Substitutions in a minibinder against a putative ArsR family regulator

The target is a putative ArsR family transcriptional regulator from Ignavibacteria.

Target sequence: MDKLIEKFKALSDETRLRILNLFLKSGKNLCVCELMDALQLPQYAISKALTILKSADFFTTEKEGTWVYYKLKKESQENKNILSFIKNNLSSTILDQDEERLNKRLMLREKDKCVVGIIPEEDLLKLIKEKIED

Starting binder sequence: NEEEEEEEREEAEEKLEKLINYLRENGRDDLAEVAEKILEAGVLRPLFFDEDDEGITIAVQLKDGSVVWYDSFEGNLGLVDNLTEEEIEELRQ

Predicted starting complex, target first:
Amino acid sequence: MDKLIEKFKALSDETRLRILNLFLKSGKNLCVCELMDALQLPQYAISKALTILKSADFFTTEKEGTWVYYKLKKESQENKNILSFIKNNLSSTILDQDEERLNKRLMLREKDKCVVGIIPEEDLLKLIKEKIED
Amino acid sequence: NEEEEEEEREEAEEKLEKLINYLRENGRDDLAEVAEKILEAGVLRPLFFDEDDEGITIAVQLKDGSVVWYDSFEGNLGLVDNLTEEEIEELRQ
């Protein structure tokens, strides 16, 4: 019972639901910098949200070089049921905007790997614009 | 009250000392020295703390109202100022 209560408490937050939506819709393992750009939130806010979700057993991490990828834990039936409910019932304009920004941010990957970290928003927009125009 | 404020300050000091030990054990003496100076300058209260076998995530408010923050997965020690009361409350657990 306590573990399930902890999971529902972890899900009871706009930022954490926005994060989960990006993993569910993209189907990818994601880095903190990508979530920062997609949600337009500072690193500390993303880090806290991911820590809470990881403590609730929704995420594991995989380190590859200097990059840390977060991965949804989908193996338990409890997580499958919860994540399926969220995926099928969560919809809003805010989430669509997050997804659009994530899709643009993912264009900066090379061979589907993170290679661009945290940069000022002005430089990020410039990089994305250059990628789109080329 | 004053007793609760002192308890929070002592907790913040304890959490920051854990961070300092973590940074030295992981070869980041450069960041540990910065954190020690922050501890000496004075802390107000903890905002967020999580520690597991993979790492540490911490946010501590300083006496001047700014926030020191560290996420071991990203490996950067940050100082954030000009946070609103609402933003501070969102960081607290």

All structures and binding effects described here are computed, not measured.

The first design is p.Glu54Phe/p.Glu74Gln. Both binder glutamates sit in loops, where Glu54 forms a salt bridge with target Lys54 and Glu74 rests against target Val32. The result is a large predicted loss, and the binder cannot be placed reliably. Losing the salt bridge may contribute.

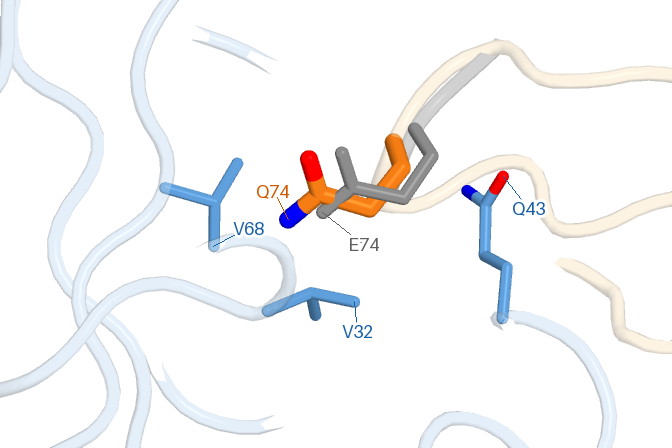
Binder p.Glu74Gln, overlaid on the parent pose, with the old side chain gray, the new one orange, and target Val32, Gln43 and Val68 blue. In every panel, a dashed line is a polar contact in that particular model; the description keeps to bonds found in a majority of the models.

In p.Asp52Tyr/p.Glu54Ser/p.Gln93Asp, both loop acids that pair with target Lys54 change, along with a glutamine that grazes target Lys48 and Ile52. Predicted binding is much weaker. No dependable complex emerges, plausibly because neither tyrosine nor serine can balance the charge of target Lys54.

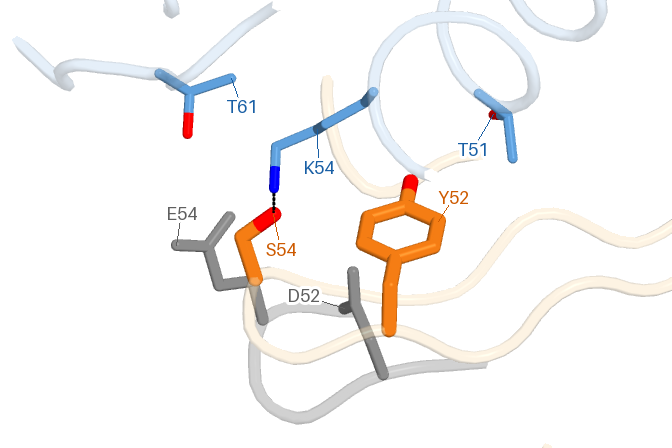
Binder p.Asp52Tyr/p.Glu54Ser beside target Thr51, Lys54 and Thr61.

The design p.Glu74Arg/p.Leu83His/p.Arg92Ala alters residues touching target Val32, Tyr44 and, faintly, Lys48, respectively. It is predicted to be strongly deleterious. With its placement uncertain, the charge reversal cannot be disentangled from the other changes.

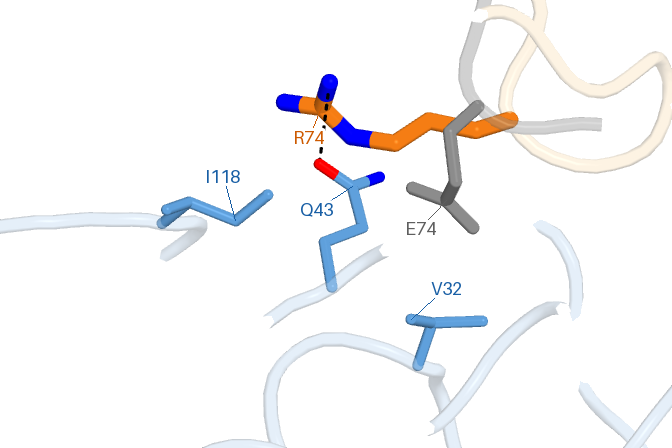
Binder p.Glu74Arg with target Val32, Gln43 and Ile118.

Next comes p.Trp69Leu/p.Phe73Lys/p.Gln93Glu. Binder Trp69, on the third strand, lies against target Tyr44 and Ser47, loop residue Phe73 meets target Lys54 and Thr61, and binder Gln93 is peripheral. The design is predicted to bind far more weakly and has no well-defined binding mode. Leucine may cover too little surface, and the new lysine may repel target Lys54.

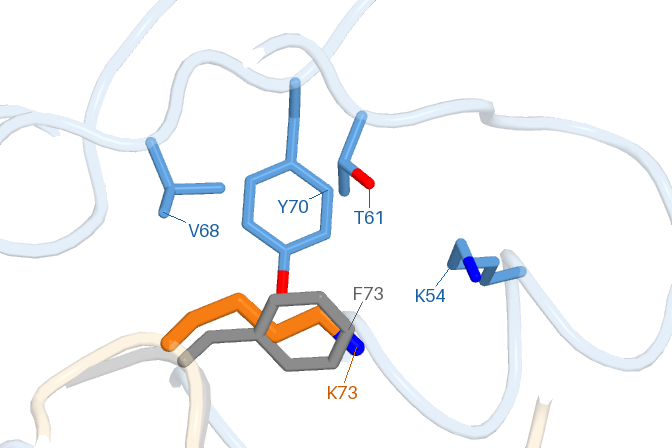
Binder p.Phe73Lys with target Lys54, Thr61, Val68 and Tyr70.

The single substitution p.Glu74Met replaces the acid lying against target Val32. It is predicted to be neutral and is not kept. Methionine touches target Val32 and Gln43, while binder Thr57 gains packing with target Thr51 and binder Asn76 a hydrogen bond to target Gln43. The negative charge here appears dispensable.

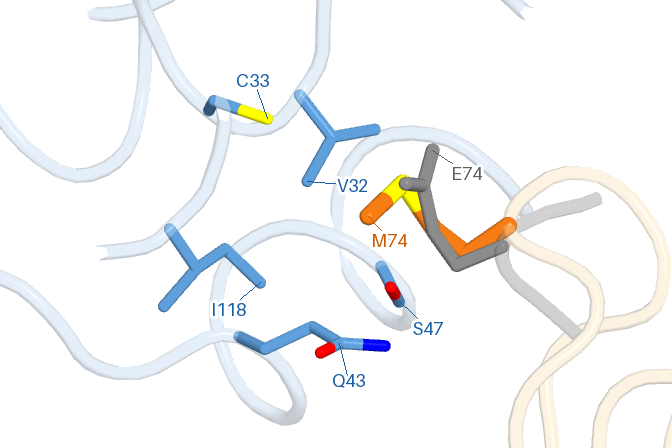
Binder p.Glu74Met among target Val32, Cys33, Gln43, Ser47 and Ile118.

With p.Phe73Leu, the ring contacting target Lys54 and Thr61 becomes a smaller, branched hydrocarbon. This is a predicted gain, and the design becomes the parent sequence, on which further substitutions are made. Leucine retains only the target Lys54 contact, so added contacts do not explain the gain; it may fit the loop more easily.

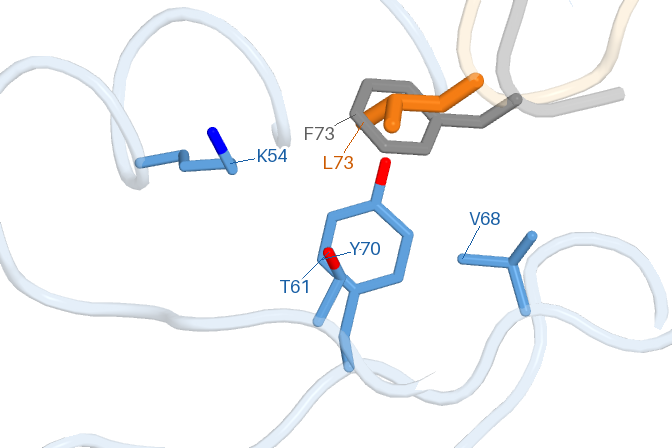
Binder p.Phe73Leu near target Lys54, Thr61, Val68 and Tyr70.

The pair p.Phe48Leu/p.Leu73Phe changes a first-strand ring that covers target Lys48, Thr51 and Ile52, and restores phenylalanine beside target Lys54. Predicted binding is far weaker, with no trustworthy placement. Since the starting binder docks with Phe73, suspicion falls on binder Leu48, although the reversion probably costs something too.

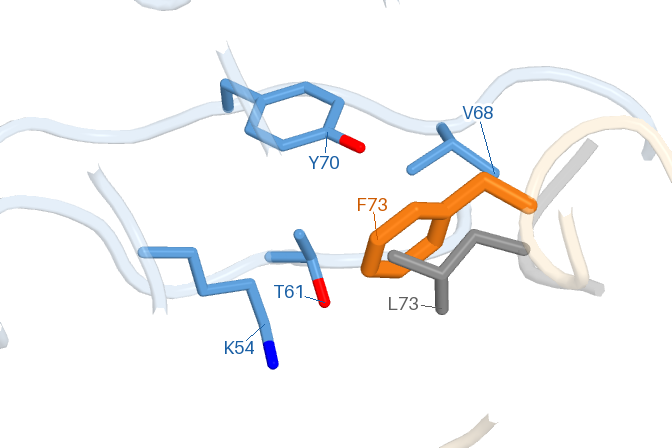
Binder p.Leu73Phe, overlaid on the parent pose, with target Lys54, Thr61, Val68 and Tyr70.

In p.Ala59Ile/p.Gln93Asn, the original second-strand alanine has no lasting target contact, and the terminal glutamine only brushes target Lys48. The design is predicted to bind more tightly, and both substitutions enter the parent sequence. Isoleucine reaches target Lys48 while asparagine stays marginal, suggesting that packing against the lysine's hydrocarbon stem supplies the benefit.

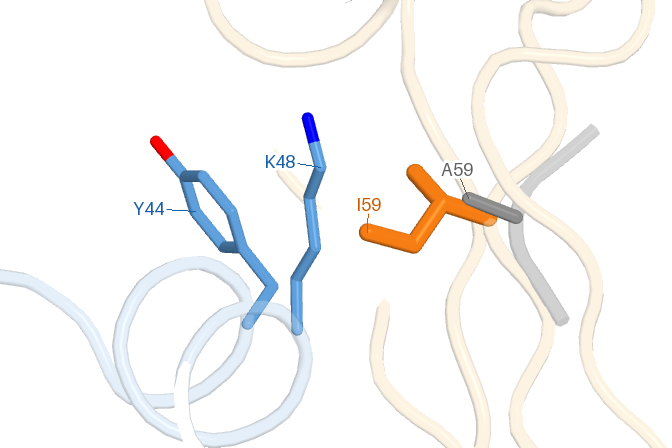
Binder p.Ala59Ile beside target Tyr44 and Lys48.

The design p.Asp50Asn/p.Glu54Asp/p.Leu79Ile follows. Binder Asp50, on the first strand, touches target Thr51 and hydrogen-bonds to target Ser55; binder Glu54 pairs with target Lys54, and the fourth-strand leucine makes no steady contact. The combination is predicted to be beneficial, and all three are carried forward. The contacts stay the same and leave the gain unexplained.

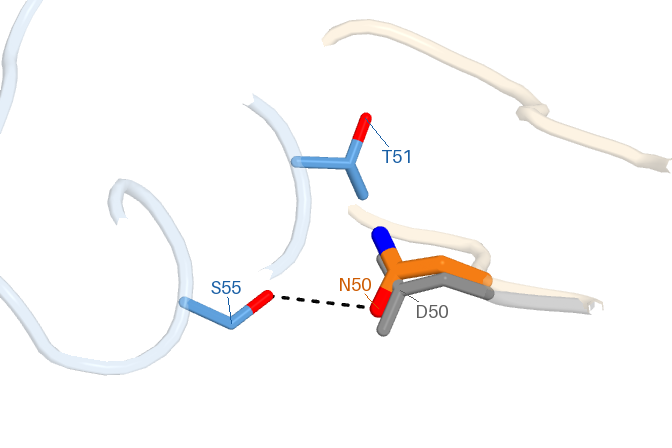
Binder p.Asp50Asn with target Thr51 and Ser55.

In p.Asp71Val/p.Arg92Ala, the third-strand aspartate being replaced hydrogen-bonds to target Ser47, while the helical arginine skims target Lys48. This is a predicted loss. Valine still touches the serine but cannot accept a hydrogen bond from its hydroxyl, a likely cause.

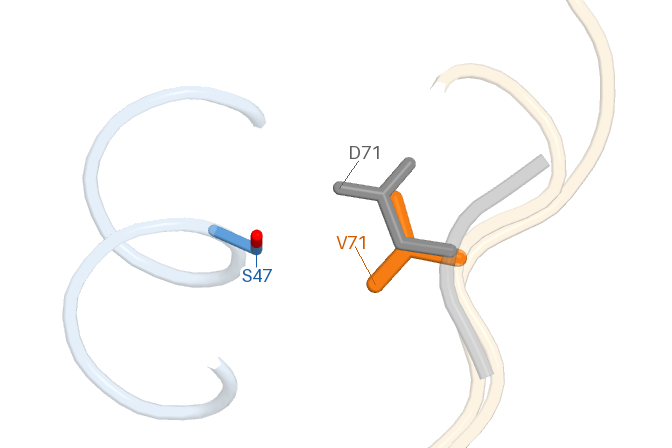
Binder p.Asp71Val beside target Ser47.

The design p.Asp71Asn/p.Leu91Phe changes the same aspartate and a third-helix leucine that contacts target Tyr44 and makes a backbone hydrogen bond to target Lys48. It is predicted to be very harmful. Phenylalanine preserves both interactions, but asparagine touches target Ser47 without hydrogen bonding. The missing bond, the bulkier ring or both could be responsible.

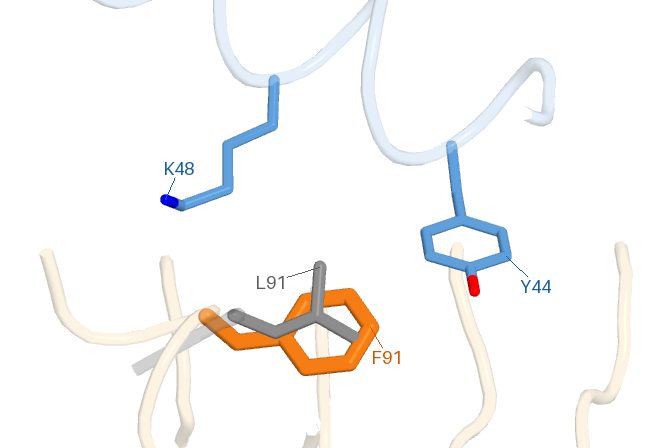
Binder p.Leu91Phe with target Tyr44 and Lys48.

Three regions change in p.Thr57Gln/p.Leu73Lys/p.Glu90Gln. The second-strand threonine hydrogen-bonds to target Thr51, the leucine now only grazes target Lys54, Thr61, Val68 and Tyr70, and the glutamate's backbone bonds to target Lys48. A large predicted loss follows, without a reliable complex. As before, a binder lysine near target Lys54 may be unfavorable, and glutamine may be too long to replace threonine.

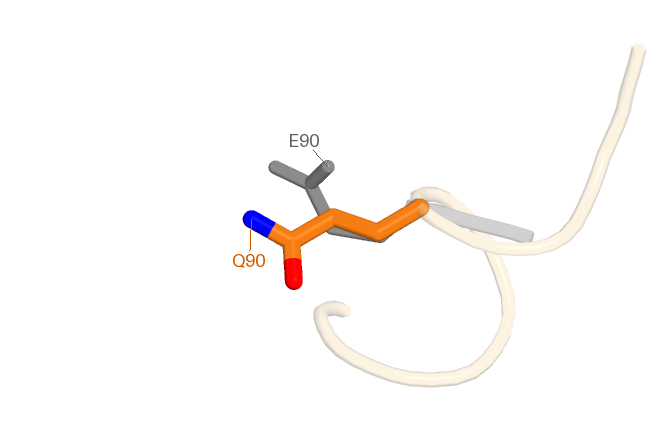
Binder p.Glu90Gln, overlaid on the parent pose, with no target residue near enough to draw.

On the fourth strand, p.Asn76Tyr replaces a side chain resting against target Gln43. Predicted binding is much weaker. Tyrosine touches the same residue, so the contacts offer no explanation, though the ring may be too bulky for this site.

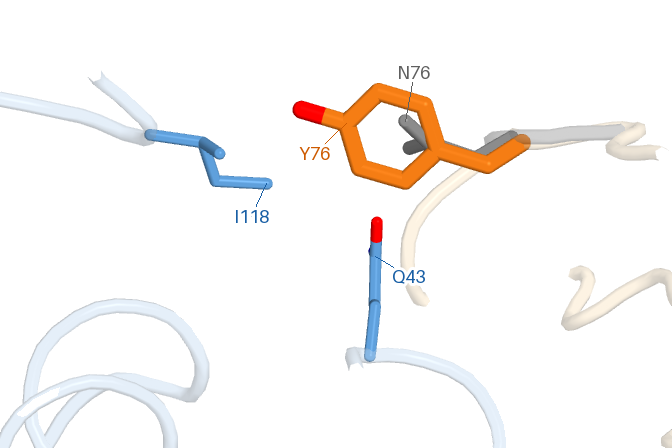
Binder p.Asn76Tyr near target Gln43 and Ile118.

The design p.Asp52Thr/p.Asp71Glu/p.Glu74Thr alters acids that meet target Lys54, Ser47 and Val32, respectively. It is predicted to be highly deleterious. Binder Glu71 keeps the hydrogen bond but not the packing, and both threonines make only glancing contacts. Binder Leu73 settles against target Thr61, which apparently cannot offset the lost salt bridge and packing.

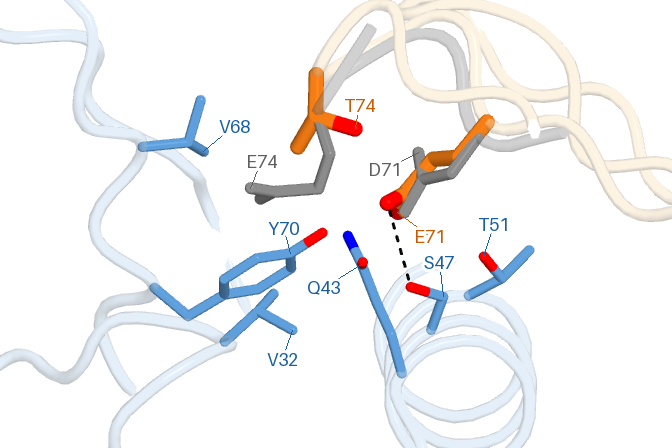
Binder p.Asp71Glu/p.Glu74Thr with target Val32, Gln43, Ser47, Thr51, Val68 and Tyr70.

With p.Phe48Tyr/p.Leu83Tyr, tyrosines replace the ring over target Lys48, Thr51 and Ile52 and the loop leucine against target Tyr44. The design is predicted to bind much more weakly, and its position on the target is unresolved. Burying a hydroxyl or crowding the loop might account for this.

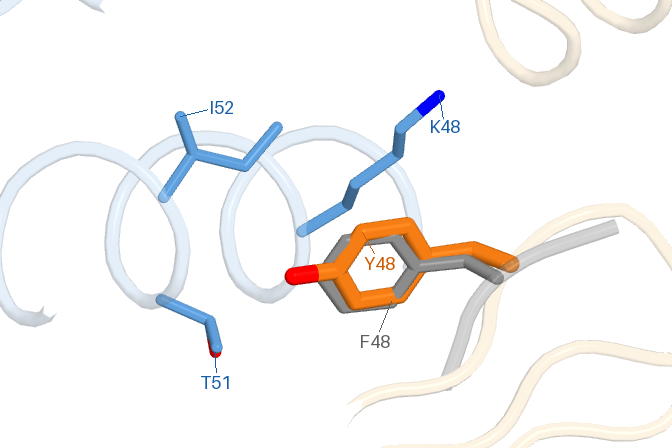
Binder p.Phe48Tyr beside target Lys48, Thr51 and Ile52.

In p.Ile59Ala/p.Leu83Pro/p.Arg92Ala, the outgoing isoleucine and leucine lean on target Lys48 and Tyr44, respectively, and the arginine scarcely reaches that lysine. The predicted loss is large. The binder shifts, gaining a backbone hydrogen bond from Ala92 to target Lys48 and contact between Glu90 and target Ala45. Binder Ala59 and Pro83 hold no steady contact, pointing to lost hydrophobic packing.

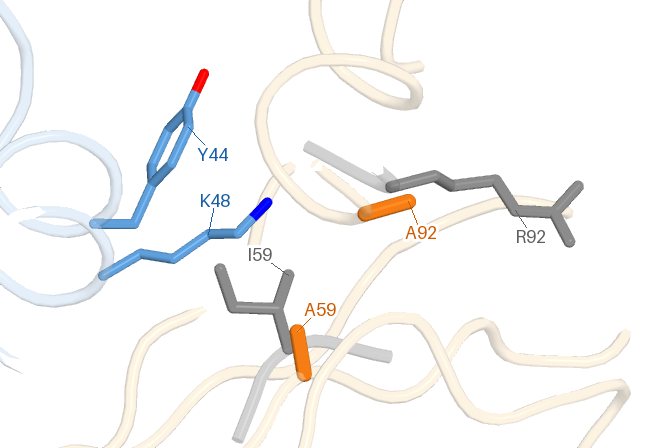
Binder p.Ile59Ala/p.Arg92Ala with target Tyr44 and Lys48.

The design p.Ile59Tyr/p.Leu73Phe/p.Asn76Glu enlarges residues lying on target Lys48, near target Lys54 and on target Gln43, respectively. Predicted binding is far weaker. Tyrosine contacts target Tyr44 and Lys48 and hydrogen-bonds to their backbone, phenylalanine regains target Lys54 and Thr61, and glutamate hardly reaches target Gln43. Extra contacts need not mean a better fit, and the reversion probably contributes to the loss.

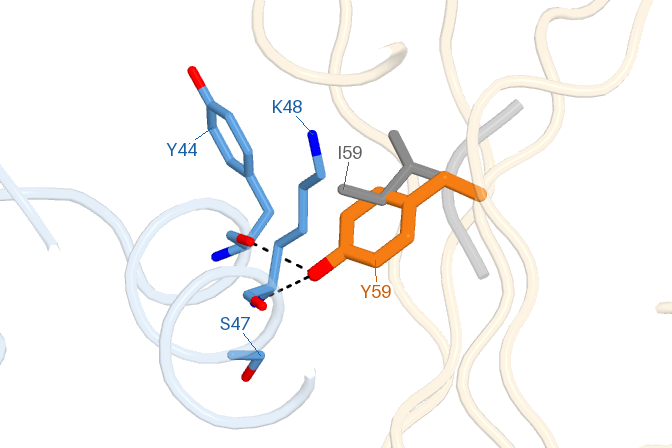
Binder p.Ile59Tyr among target Tyr44, Ser47 and Lys48.

In p.Asp54Glu/p.Trp69Phe, an acid paired with target Lys54 lengthens and the ring against target Gln43 and Tyr44 shrinks. The pair is predicted to be harmless but is not adopted. Both positions keep their partners; binder Ile59 gains contact with target Tyr44 while binder Asp52 loses its salt bridge. A smaller aromatic seems adequate, though opposing effects could cancel.

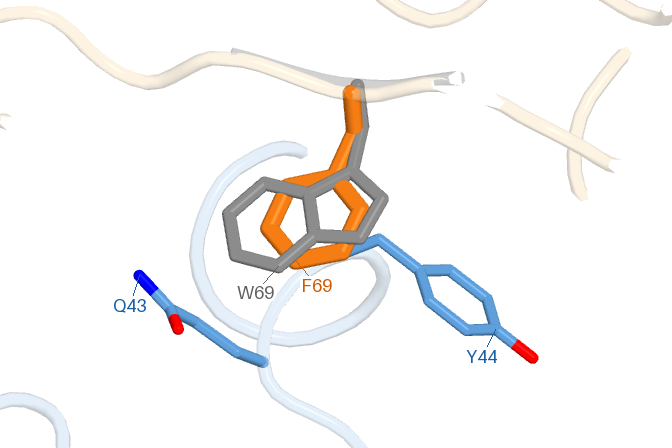
Binder p.Trp69Phe beside target Gln43 and Tyr44.

The design p.Phe48Leu/p.Val80Ile changes the ring on target Lys48, Thr51 and Ile52 and a fourth-strand valine on target Tyr44. It gives a large predicted loss. Both new residues keep those partners, but binder Asn50 loses its hydrogen bond to target Ser55 as binder Asp54 gains one to target Thr61. Leucine may support the first strand less well, though isoleucine could share the blame.

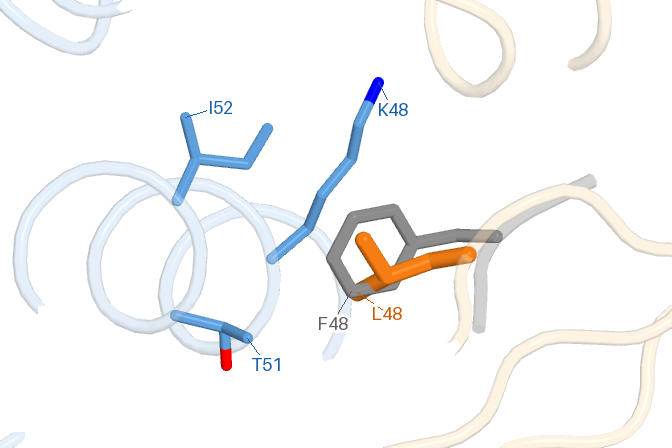
Binder p.Phe48Leu with target Lys48, Thr51 and Ile52.

The best design overall is p.Asp50Asn/p.Glu54Asp/p.Ala59Ile/p.Phe73Leu/p.Leu79Ile/p.Gln93Asn. Its predicted binding is much stronger than that of the starting binder, and its interface is modelled with confidence.

Final binder sequence: NEEEEEEEREEAEEKLEKLINYLRENGRDDLAEVAEKILEAGVLRPLFFNEDDDGITIIVQLKDGSVVWYDSLEGNLGIVDNLTEEEIEELRN

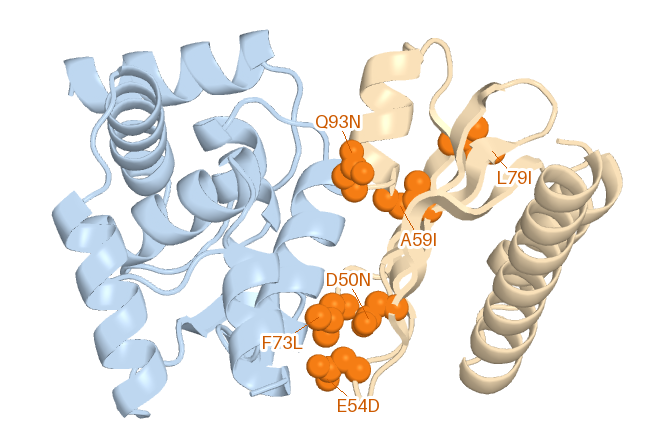
The final complex, with the target pale blue, the binder pale orange and side chains that differ from the start as orange spheres.

For this target, the predictions favor hydrophobic cover over the helical surface bearing Tyr44, Lys48, Thr51 and Ile52. The binder supplies it with Phe48, Ile59, an aromatic at position 69, and aliphatic Val80, Leu83 and Leu91, while its backbone at 90 and 91 bonds to target Lys48. Around this patch they favor matched polar partners: acids at binder 52 and 54 for target Lys54, Asp71 for target Ser47, Thr57 for target Thr51 and Asn50 for target Ser55. Binder position 73 prefers leucine to phenylalanine, and 74 accepts glutamate or methionine.

The predictions argue against tyrosine at binder 76. Less directly, because these substitutions come in combinations, they also discourage replacing binder Phe48 or Leu83, putting alanine or tyrosine at 59 or lysine at 73, and removing the acids that face target Lys54 and Ser47.